# Minibinder design against a ribonucleoside-diphosphate reductase

A phenylalanine on a β-strand marked this site, its aromatic ring lying between the edge of a sheet and a neighboring helix. The target was a ribonucleoside-diphosphate reductase from a marine sediment metagenome, possibly just one domain of it, and the binder was a 67-residue miniprotein.

Target sequence: MAKGQRKGQKKQDDETKISGYAAKEPAKRESLPDTRASITHKAIITDPALGEMHLFLTVGLYEDKMPGELFAHIGKQGTTLRGLMDTIAIELSLLLQYGVPLAEIVEQFKGTRFEPMGKTSNRAIPECHSLIDYIVRWLELTFKEPL

Starting binder: RRWRRFYIREYDGEIEVGVEEVEDDAEEAYVIFEPNGVEIYVPDDDYDDEDVREYLEYLFRQYRRRR

A model of the two together, with the target as the first chain:
Amino acid sequence: MAKGQRKGQKKQDDETKISGYAAKEPAKRESLPDTRASITHKAIITDPALGEMHLFLTVGLYEDKMPGELFAHIGKQGTTLRGLMDTIAIELSLLLQYGVPLAEIVEQFKGTRFEPMGKTSNRAIPECHSLIDYIVRWLELTFKEPL
Amino acid sequence: RRWRRFYIREYDGEIEVGVEEVEDDAEEAYVIFEPNGVEIYVPDDDYDDEDVREYLEYLFRQYRRRR
Repeated sequence: MAKGQRKGQKKQDDETKISGYAAKEPAKRESLPDTRASITHKAIITDPALGEMHLFLTVGLYEDKMPGELFAHIGKQGTTLRGLMDTIAIELSLLLQYGVPLAEIVEQFKGTRFEPMGKTSNRAIPECHSLIDYIVRWLELTFKEPL
Repeated sequence: RRWRRFYIREYDGEIEVGVEEVEDDAEEAYVIFEPNGVEIYVPDDDYDDEDVREYLEYLFRQYRRRR
């Protein structure tokens, strides 16, 4: 299976001189195929003040089964929270598609603390500190990559 | 097992939505992305139809936007 593009971009000496700039090559975005496999997950997060929230996550996969896209939605919520979740999902998807390792994404956001937070329906993540904390911890558990 | 398939797809500028009963032996709910649409398969017991339709519309809007 193709692993998707991860690593360092090859720098071509001849083309760098043509630009006249001392700049790195632009990051290259890897698109997912039009038809793709996915993993879908639902969690219920119960915030003592805000109540029960139904979080839906779907991860689109590259052919090598690595994550390349996230969809995240909170059901039965106002437009602000849904809009923020949508924005977070797009930003995480762009990070994945530009080759940022999942472990670095997890390191950046795991433990982030803000409401909604609380107990979850997932025994592997019995409590979360924020929706993004839950999401990245769920991604970490779901996509354990060997080093 | 008794499952439901929800779908939304675009055909020649028209949007088609629907739900149907299906048999499926999957362990968990799942989504299929197609060039012109999105399908979600859920087991009967654990999913509220309103939640699933809302999620399907969200998935379809985002999938179209991100292509």

All structures and outcomes here came from computational prediction, and none was measured in a laboratory. Each candidate was built from the parent sequence, meaning the best design up to that point, and compared with it.

## 1. Y41→N and D51→E

Y41→N with D51→E outperformed the starting binder in silico, and both were carried forward. Binder position 41, in strand 4, had no lasting target contact with either residue. In the binder's helix, D51 had formed a salt bridge with target K76. The longer glutamate paired with target K42 instead, stayed against F56 and added close contact to its hydrogen bond with H54. That reach plausibly helped, although the pairing left the credit uncertain.

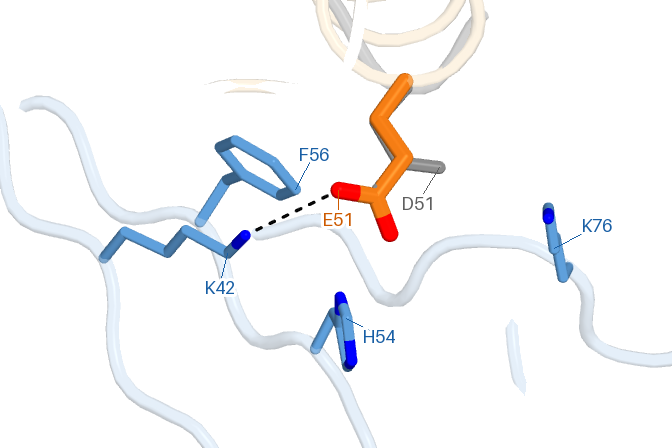
D51→E is shown with the old side chain in gray, the new one in orange, and target K42, H54, F56 and K76 in blue. Dashes in these pictures mark polar contacts in a single prediction; the text follows the consensus of the predictions, so the two can differ.

## 2. A29→I and L59→F

A29→I with L59→F scored below the parent sequence and was dropped. In a binder loop, isoleucine rested against target T40, which alanine had only grazed. In the helix, F59 kept leucine's contact with target F71 and also reached T58. The added contacts did not explain the decline.

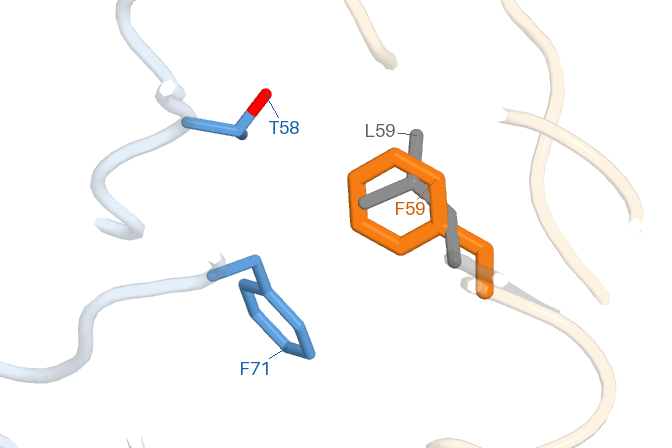
L59→F is shown beside target T58 and F71.

## 3. V31→A and Q62→E

With V31→A and Q62→E, computed binding went up, and this became the parent sequence. Alanine in binder strand 3 gave up valine's contacts with target T40 and T58, but new backbone hydrogen bonds joined binder A29, A31 and F33 to target T40, S38 and R36, respectively. The smaller side chain may have let the strands pair more closely. In the helix, E62 still touched target F71 but traded a hydrogen bond with D86 for a potentially repulsive approach to that acid.

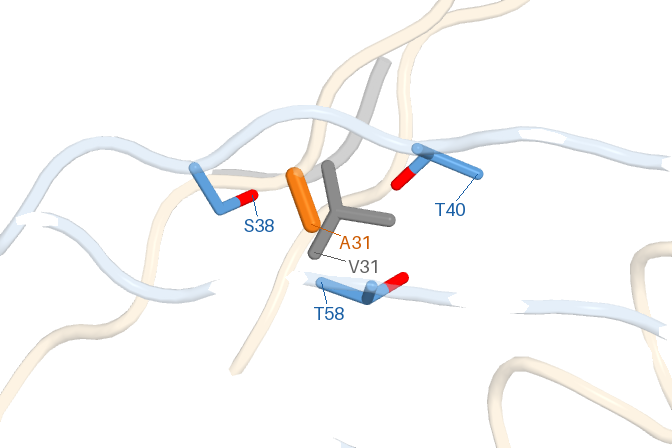
V31→A is shown with target S38, T40 and T58.

## 4. R66→W

R66→W was predicted to be harmful and was not kept. Near the end of the binder's helix, arginine had formed a salt bridge with target E69, hydrogen-bonded to S93 and the L70 backbone, and lain against F71 and I90. Tryptophan retained only the I90 contact, and a new salt bridge from binder R65 to target D86 apparently could not compensate. This pocket seemed to suit a flexible, charged hydrogen-bond donor better than a rigid ring.

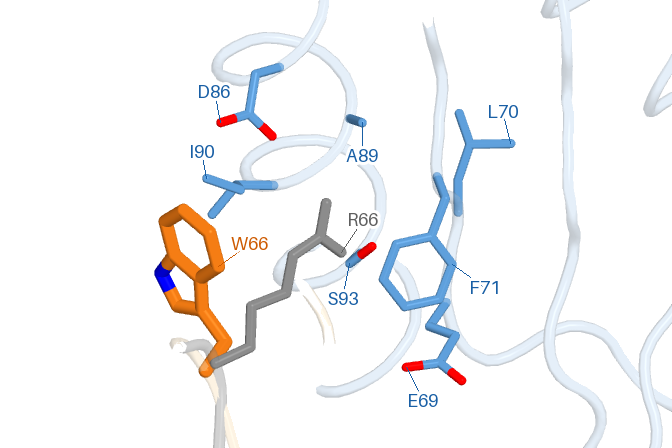
R66→W is shown among target E69, L70, F71, D86, A89, I90 and S93.

## 5. P35→A and Y47→T

P35→A with Y47→T was predicted to be highly damaging, so the parent sequence stood. Both substitutions loosened contacts made by binder loops. Proline had sat against target D34, whereas alanine only brushed D34 and T35. Tyrosine had covered target K42 and F56, which the short threonine scarcely reached. Either lost contact, or the loss of proline's rigidity, could have been responsible.

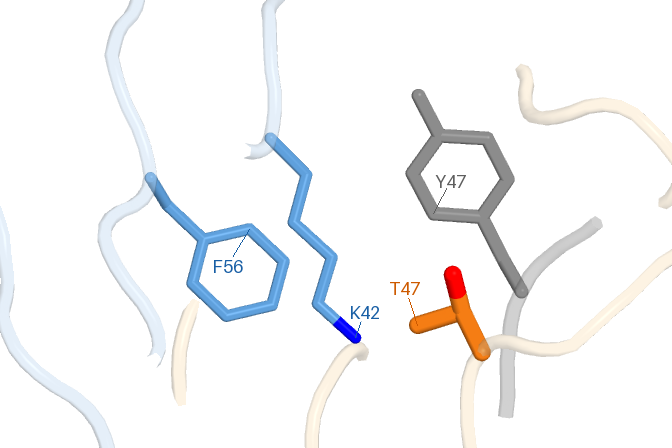
Y47→T is shown next to target K42 and F56.

## 6. E51→T

E51→T underperformed in silico, and glutamate was retained. At this binder helix position, threonine still touched target F56 but lost the salt bridge to K42 and all contact with H54. As the only substitution, it suggested that the nonpolar contact was not enough, and that a carboxylate able to reach those polar partners was valuable.

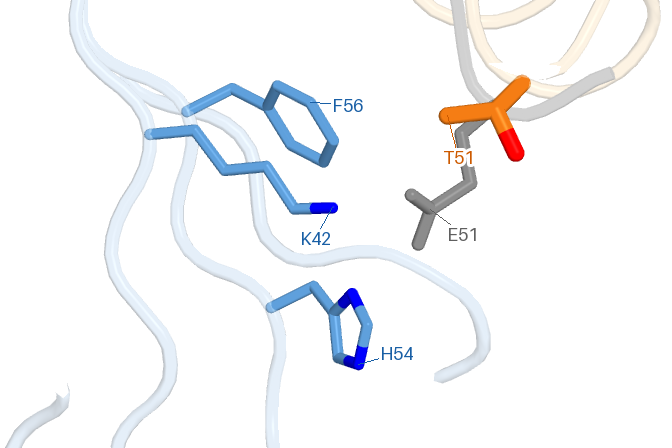
E51→T is shown with target K42, H54 and F56.

## 7. D44→V

D44→V was predicted to be advantageous and joined the parent sequence. Neither residue at this binder loop position held a stable contact with the target, so the contacts offered no explanation. An indirect effect on the loop's shape or the binder's charge was possible.

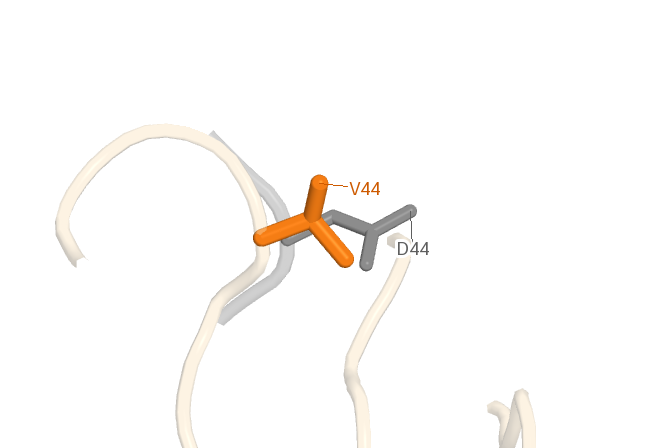
D44→V is shown with no target residue near enough to draw.

## 8. F33→W and E62→V

F33→W with E62→V sent computed binding sharply down, and both were discarded. In binder strand 3, tryptophan kept phenylalanine's backbone bond to target R36 and its contacts with R36, S38, T58 and F71. In the helix, V62 stayed against target F71 and removed the like charge near D86. Binder Y58 and R66 gained polar contacts with target D86, as did binder R67 with target D34. These changes did not account for the drop, though the larger ring or valine's weak helix preference might have introduced strain.

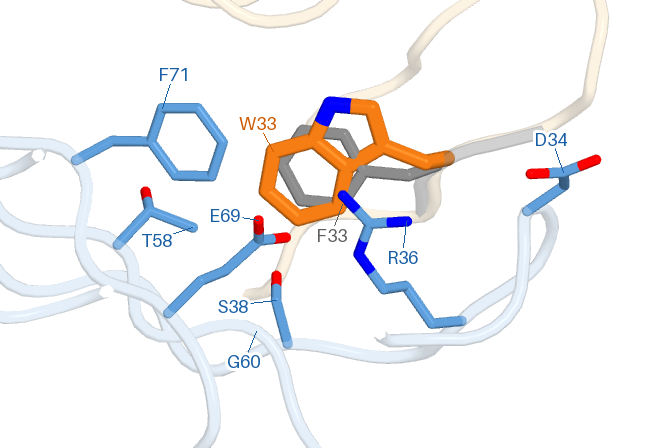
F33→W is shown with nearby target residues, including R36, S38, T58 and F71.

## 9. P35→S and I40→Q

The candidate carrying P35→S and I40→Q scored far below the parent sequence and was set aside. Serine lost the binder loop's contact with target D34. In strand 4, glutamine gained a hydrogen bond and closer contact with target T40, which isoleucine had hardly reached. Both replacements of binder P35 had now accompanied large declines, but neither was isolated, and losing a hydrophobic strand residue could also have unsettled the binder's fold.

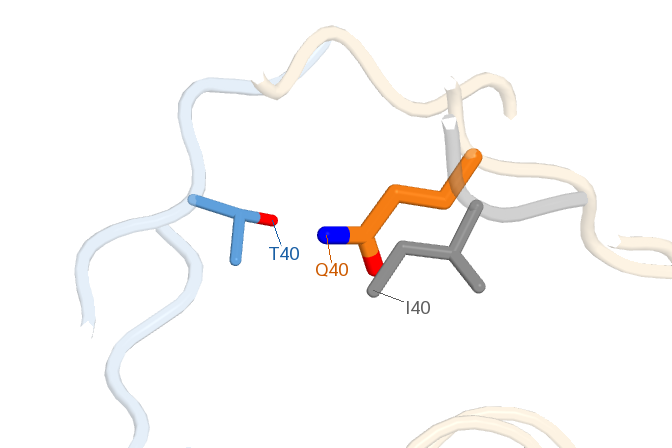
I40→Q is shown beside target T40.

## 10. E28→D and A31→R

E28→D with A31→R underperformed by a wide margin in silico, and neither was kept. The shorter D28 lost the binder loop's faint contacts with target I39 and T40. R31 preserved the strand's bonds to target S38, but binder A29 lost its backbone bond and contact with target T40. New contacts from binder Y30 and I32 to target L61 and T35 came with a like-charge approach between binder R67 and target R36. As with the original valine, a side chain larger than alanine may have hindered strand pairing.

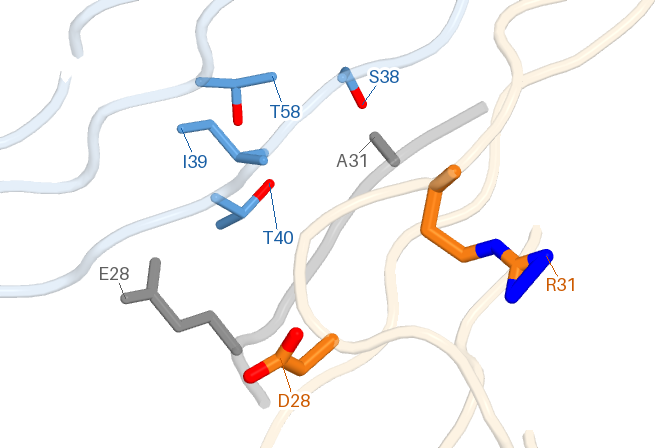
A31→R and E28→D are shown with target S38, I39, T40 and T58.

## 11. E34→T

E34→T was predicted to be tolerated, scoring about level with the parent sequence, which stayed unchanged. Both side chains at this position in binder strand 3 only skimmed target D34 and T35, so exchanging one for the other probably altered little at the interface.

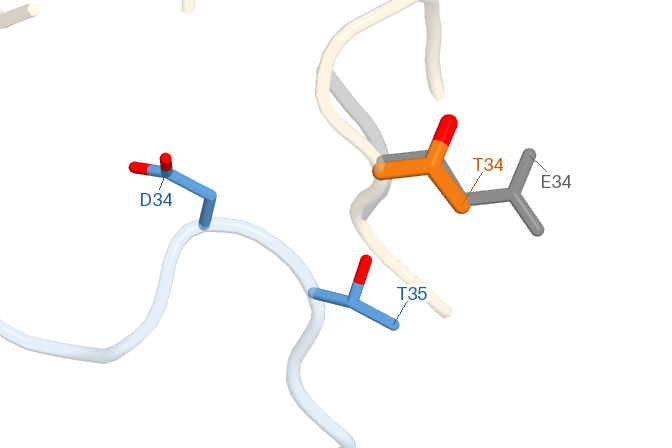
E34→T is shown near target D34 and T35.

## 12. I40→N and E54→Y

Computed binding went down with I40→N and E54→Y, and the pair was dropped. N40 in binder strand 4 gained a hydrogen bond to target T40. In the helix, E54 had hydrogen-bonded to target H73 and formed a salt bridge with R82. Tyrosine instead leaned on H73 and made a hydrogen bond to R82, while binder L59 reached target T58. Losing the charge pair may have mattered, as may losing the isoleucine.

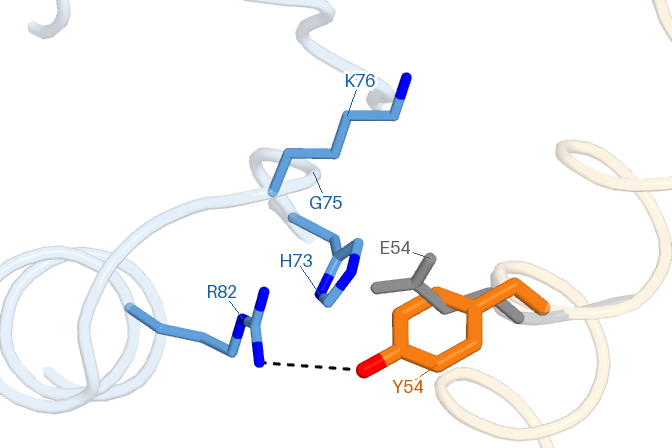
E54→Y is shown with target H73, G75, K76 and R82.

## 13. I40→S and Y55→L

I40→S with Y55→L was predicted to be very harmful and was not adopted. S40 in binder strand 4 made no lasting target contact. In the helix, Y55 had lain against target F56 and H73 while hydrogen-bonding to the side chain and backbone of T58. Leucine, lacking both ring and hydroxyl, kept only F56. New contacts from binder D46 to target K42 and binder L59 to target T58 seemed insufficient to compensate. The tyrosine was a likely cause, though every polar replacement of binder I40 had also come with a decline.

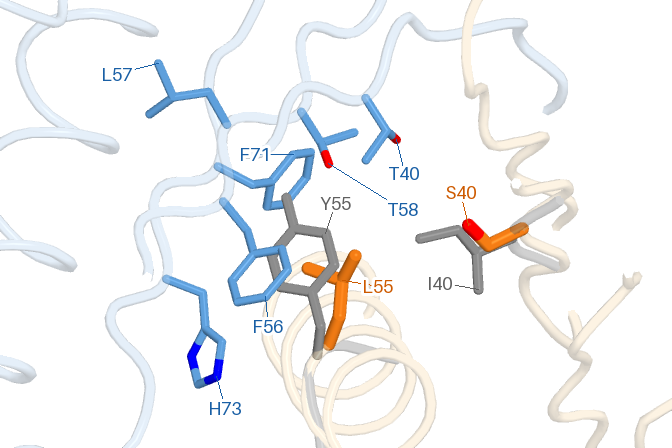
Y55→L and I40→S are shown with target T40, F56, L57, T58, F71 and H73.

## 14. A29→Y and Y30→H

A29→Y together with Y30→H scored far below the parent sequence, so both were discarded. Y29 in the binder loop kept alanine's backbone bond and contact with target T40. H30 in strand 3 only grazed target S38 and T40, as tyrosine had. With the contacts essentially unchanged, the cause remained unclear.

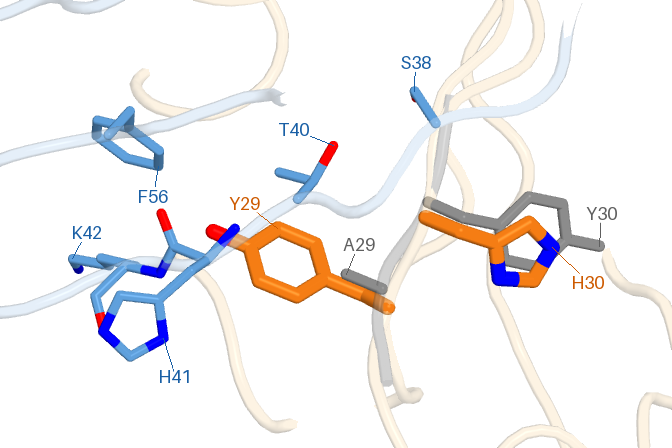
A29→Y and Y30→H are shown with target S38, T40, H41, K42 and F56.

## 15. E28→Q and E62→S

E28→Q with E62→S was predicted to be helpful, and both entered the parent sequence. Q28 in the binder loop settled against target I39, which glutamate had only brushed. In the helix, S62 kept the contact with target F71 and replaced the like charge near D86 with a hydrogen bond. Binder Y58 also engaged target D86, and binder E54 bonded to the target's K76 backbone. A small hydrogen-bond donor plausibly suited this acid, although the two substitutions were not separated.

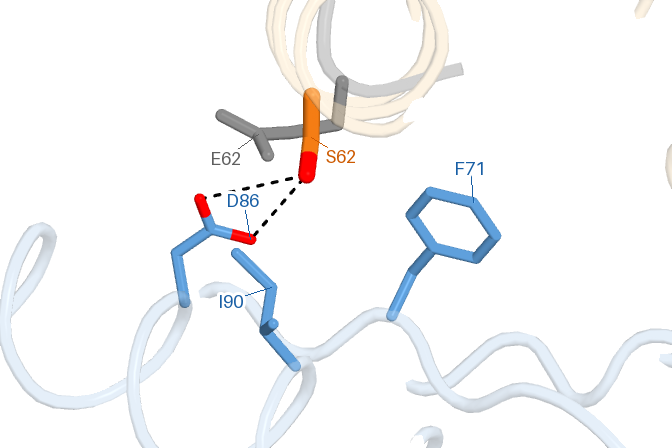
E62→S is shown with target F71, D86 and I90.

## 16. A29→L and Y47→M

A29→L with Y47→M underperformed in silico, leaving the parent sequence in place. Both binder loop positions kept their partners, L29 with target T40 and M47 with target K42 and F56. Binder E51, however, lost its close contact with target H54. Methionine may have supported this patch less well than an aromatic ring, but every enlargement of binder A29 had also accompanied a decline.

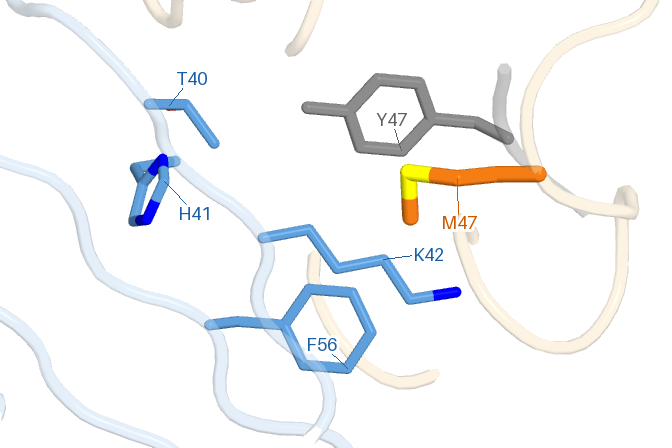
Y47→M is shown with target T40, H41, K42 and F56.

## 17. F33→T and Y58→S

F33→T with Y58→S was predicted to be severely damaging and was not kept. In binder strand 3, threonine held on to target R36 but lost S38, T58 and F71. In the helix, Y58 had spanned target F71, A72, H73 and D86, hydrogen-bonding to D86 and the A72 backbone, whereas serine reached only H73. Binder A31, E54 and Y63 also lost hydrogen bonds. Removing both rings from around target F71 probably weakened the center of the interface.

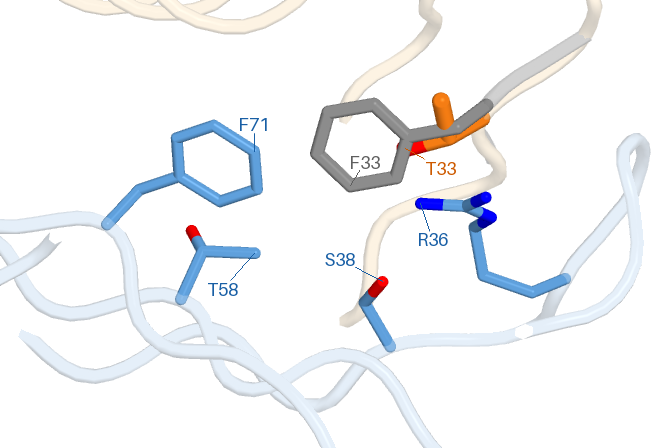
F33→T is shown with target R36, S38, T58 and F71.

## The resulting design

The best design overall was candidate 15, carrying E28→Q, V31→A, Y41→N, D44→V, D51→E and Q62→S. It scored far above the starting binder, and its interface was predicted with confidence.

Final binder: RRWRRFYIREYDGEIEVGVEEVEDDAEQAYAIFEPNGVEINVPVDDYDDEEVREYLEYLFRSYRRRR

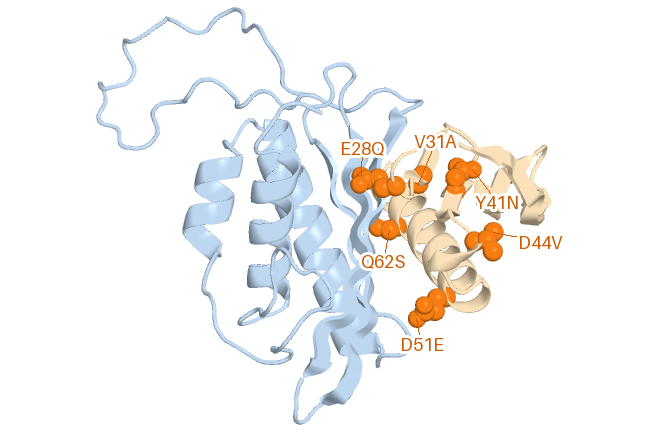
The final complex is shown with the target in pale blue, the binder in pale orange, and side chains differing from the start as orange spheres.

## What the predictions favored

The predictions favored a binder strand paired with target R36, S38 and T40, with small alanines at binder positions 29 and 31. Target F71 was surrounded by binder F33, Y58, L59, Y63 and R66, while binder Y55 and Y47 covered the F56 region. Tyrosines at binder positions 55 and 58 supplied both a ring and a hydrogen-bonding hydroxyl.

Around this center, the models preferred complementary polar groups: binder E51 for target K42 and H54, binder E54 for target H73, a small donor at binder position 62 for target D86, and binder R66 for target L70, D86 and S93.

The clearest changes to avoid were R66→W and E51→T, each predicted to be harmful alone. Paired substitutions argued more tentatively against enlarging binder positions 29, 31, 33 or 59, removing the interface aromatics, replacing P35, or making I40 polar. Extra contacts alone did not reliably raise computed binding.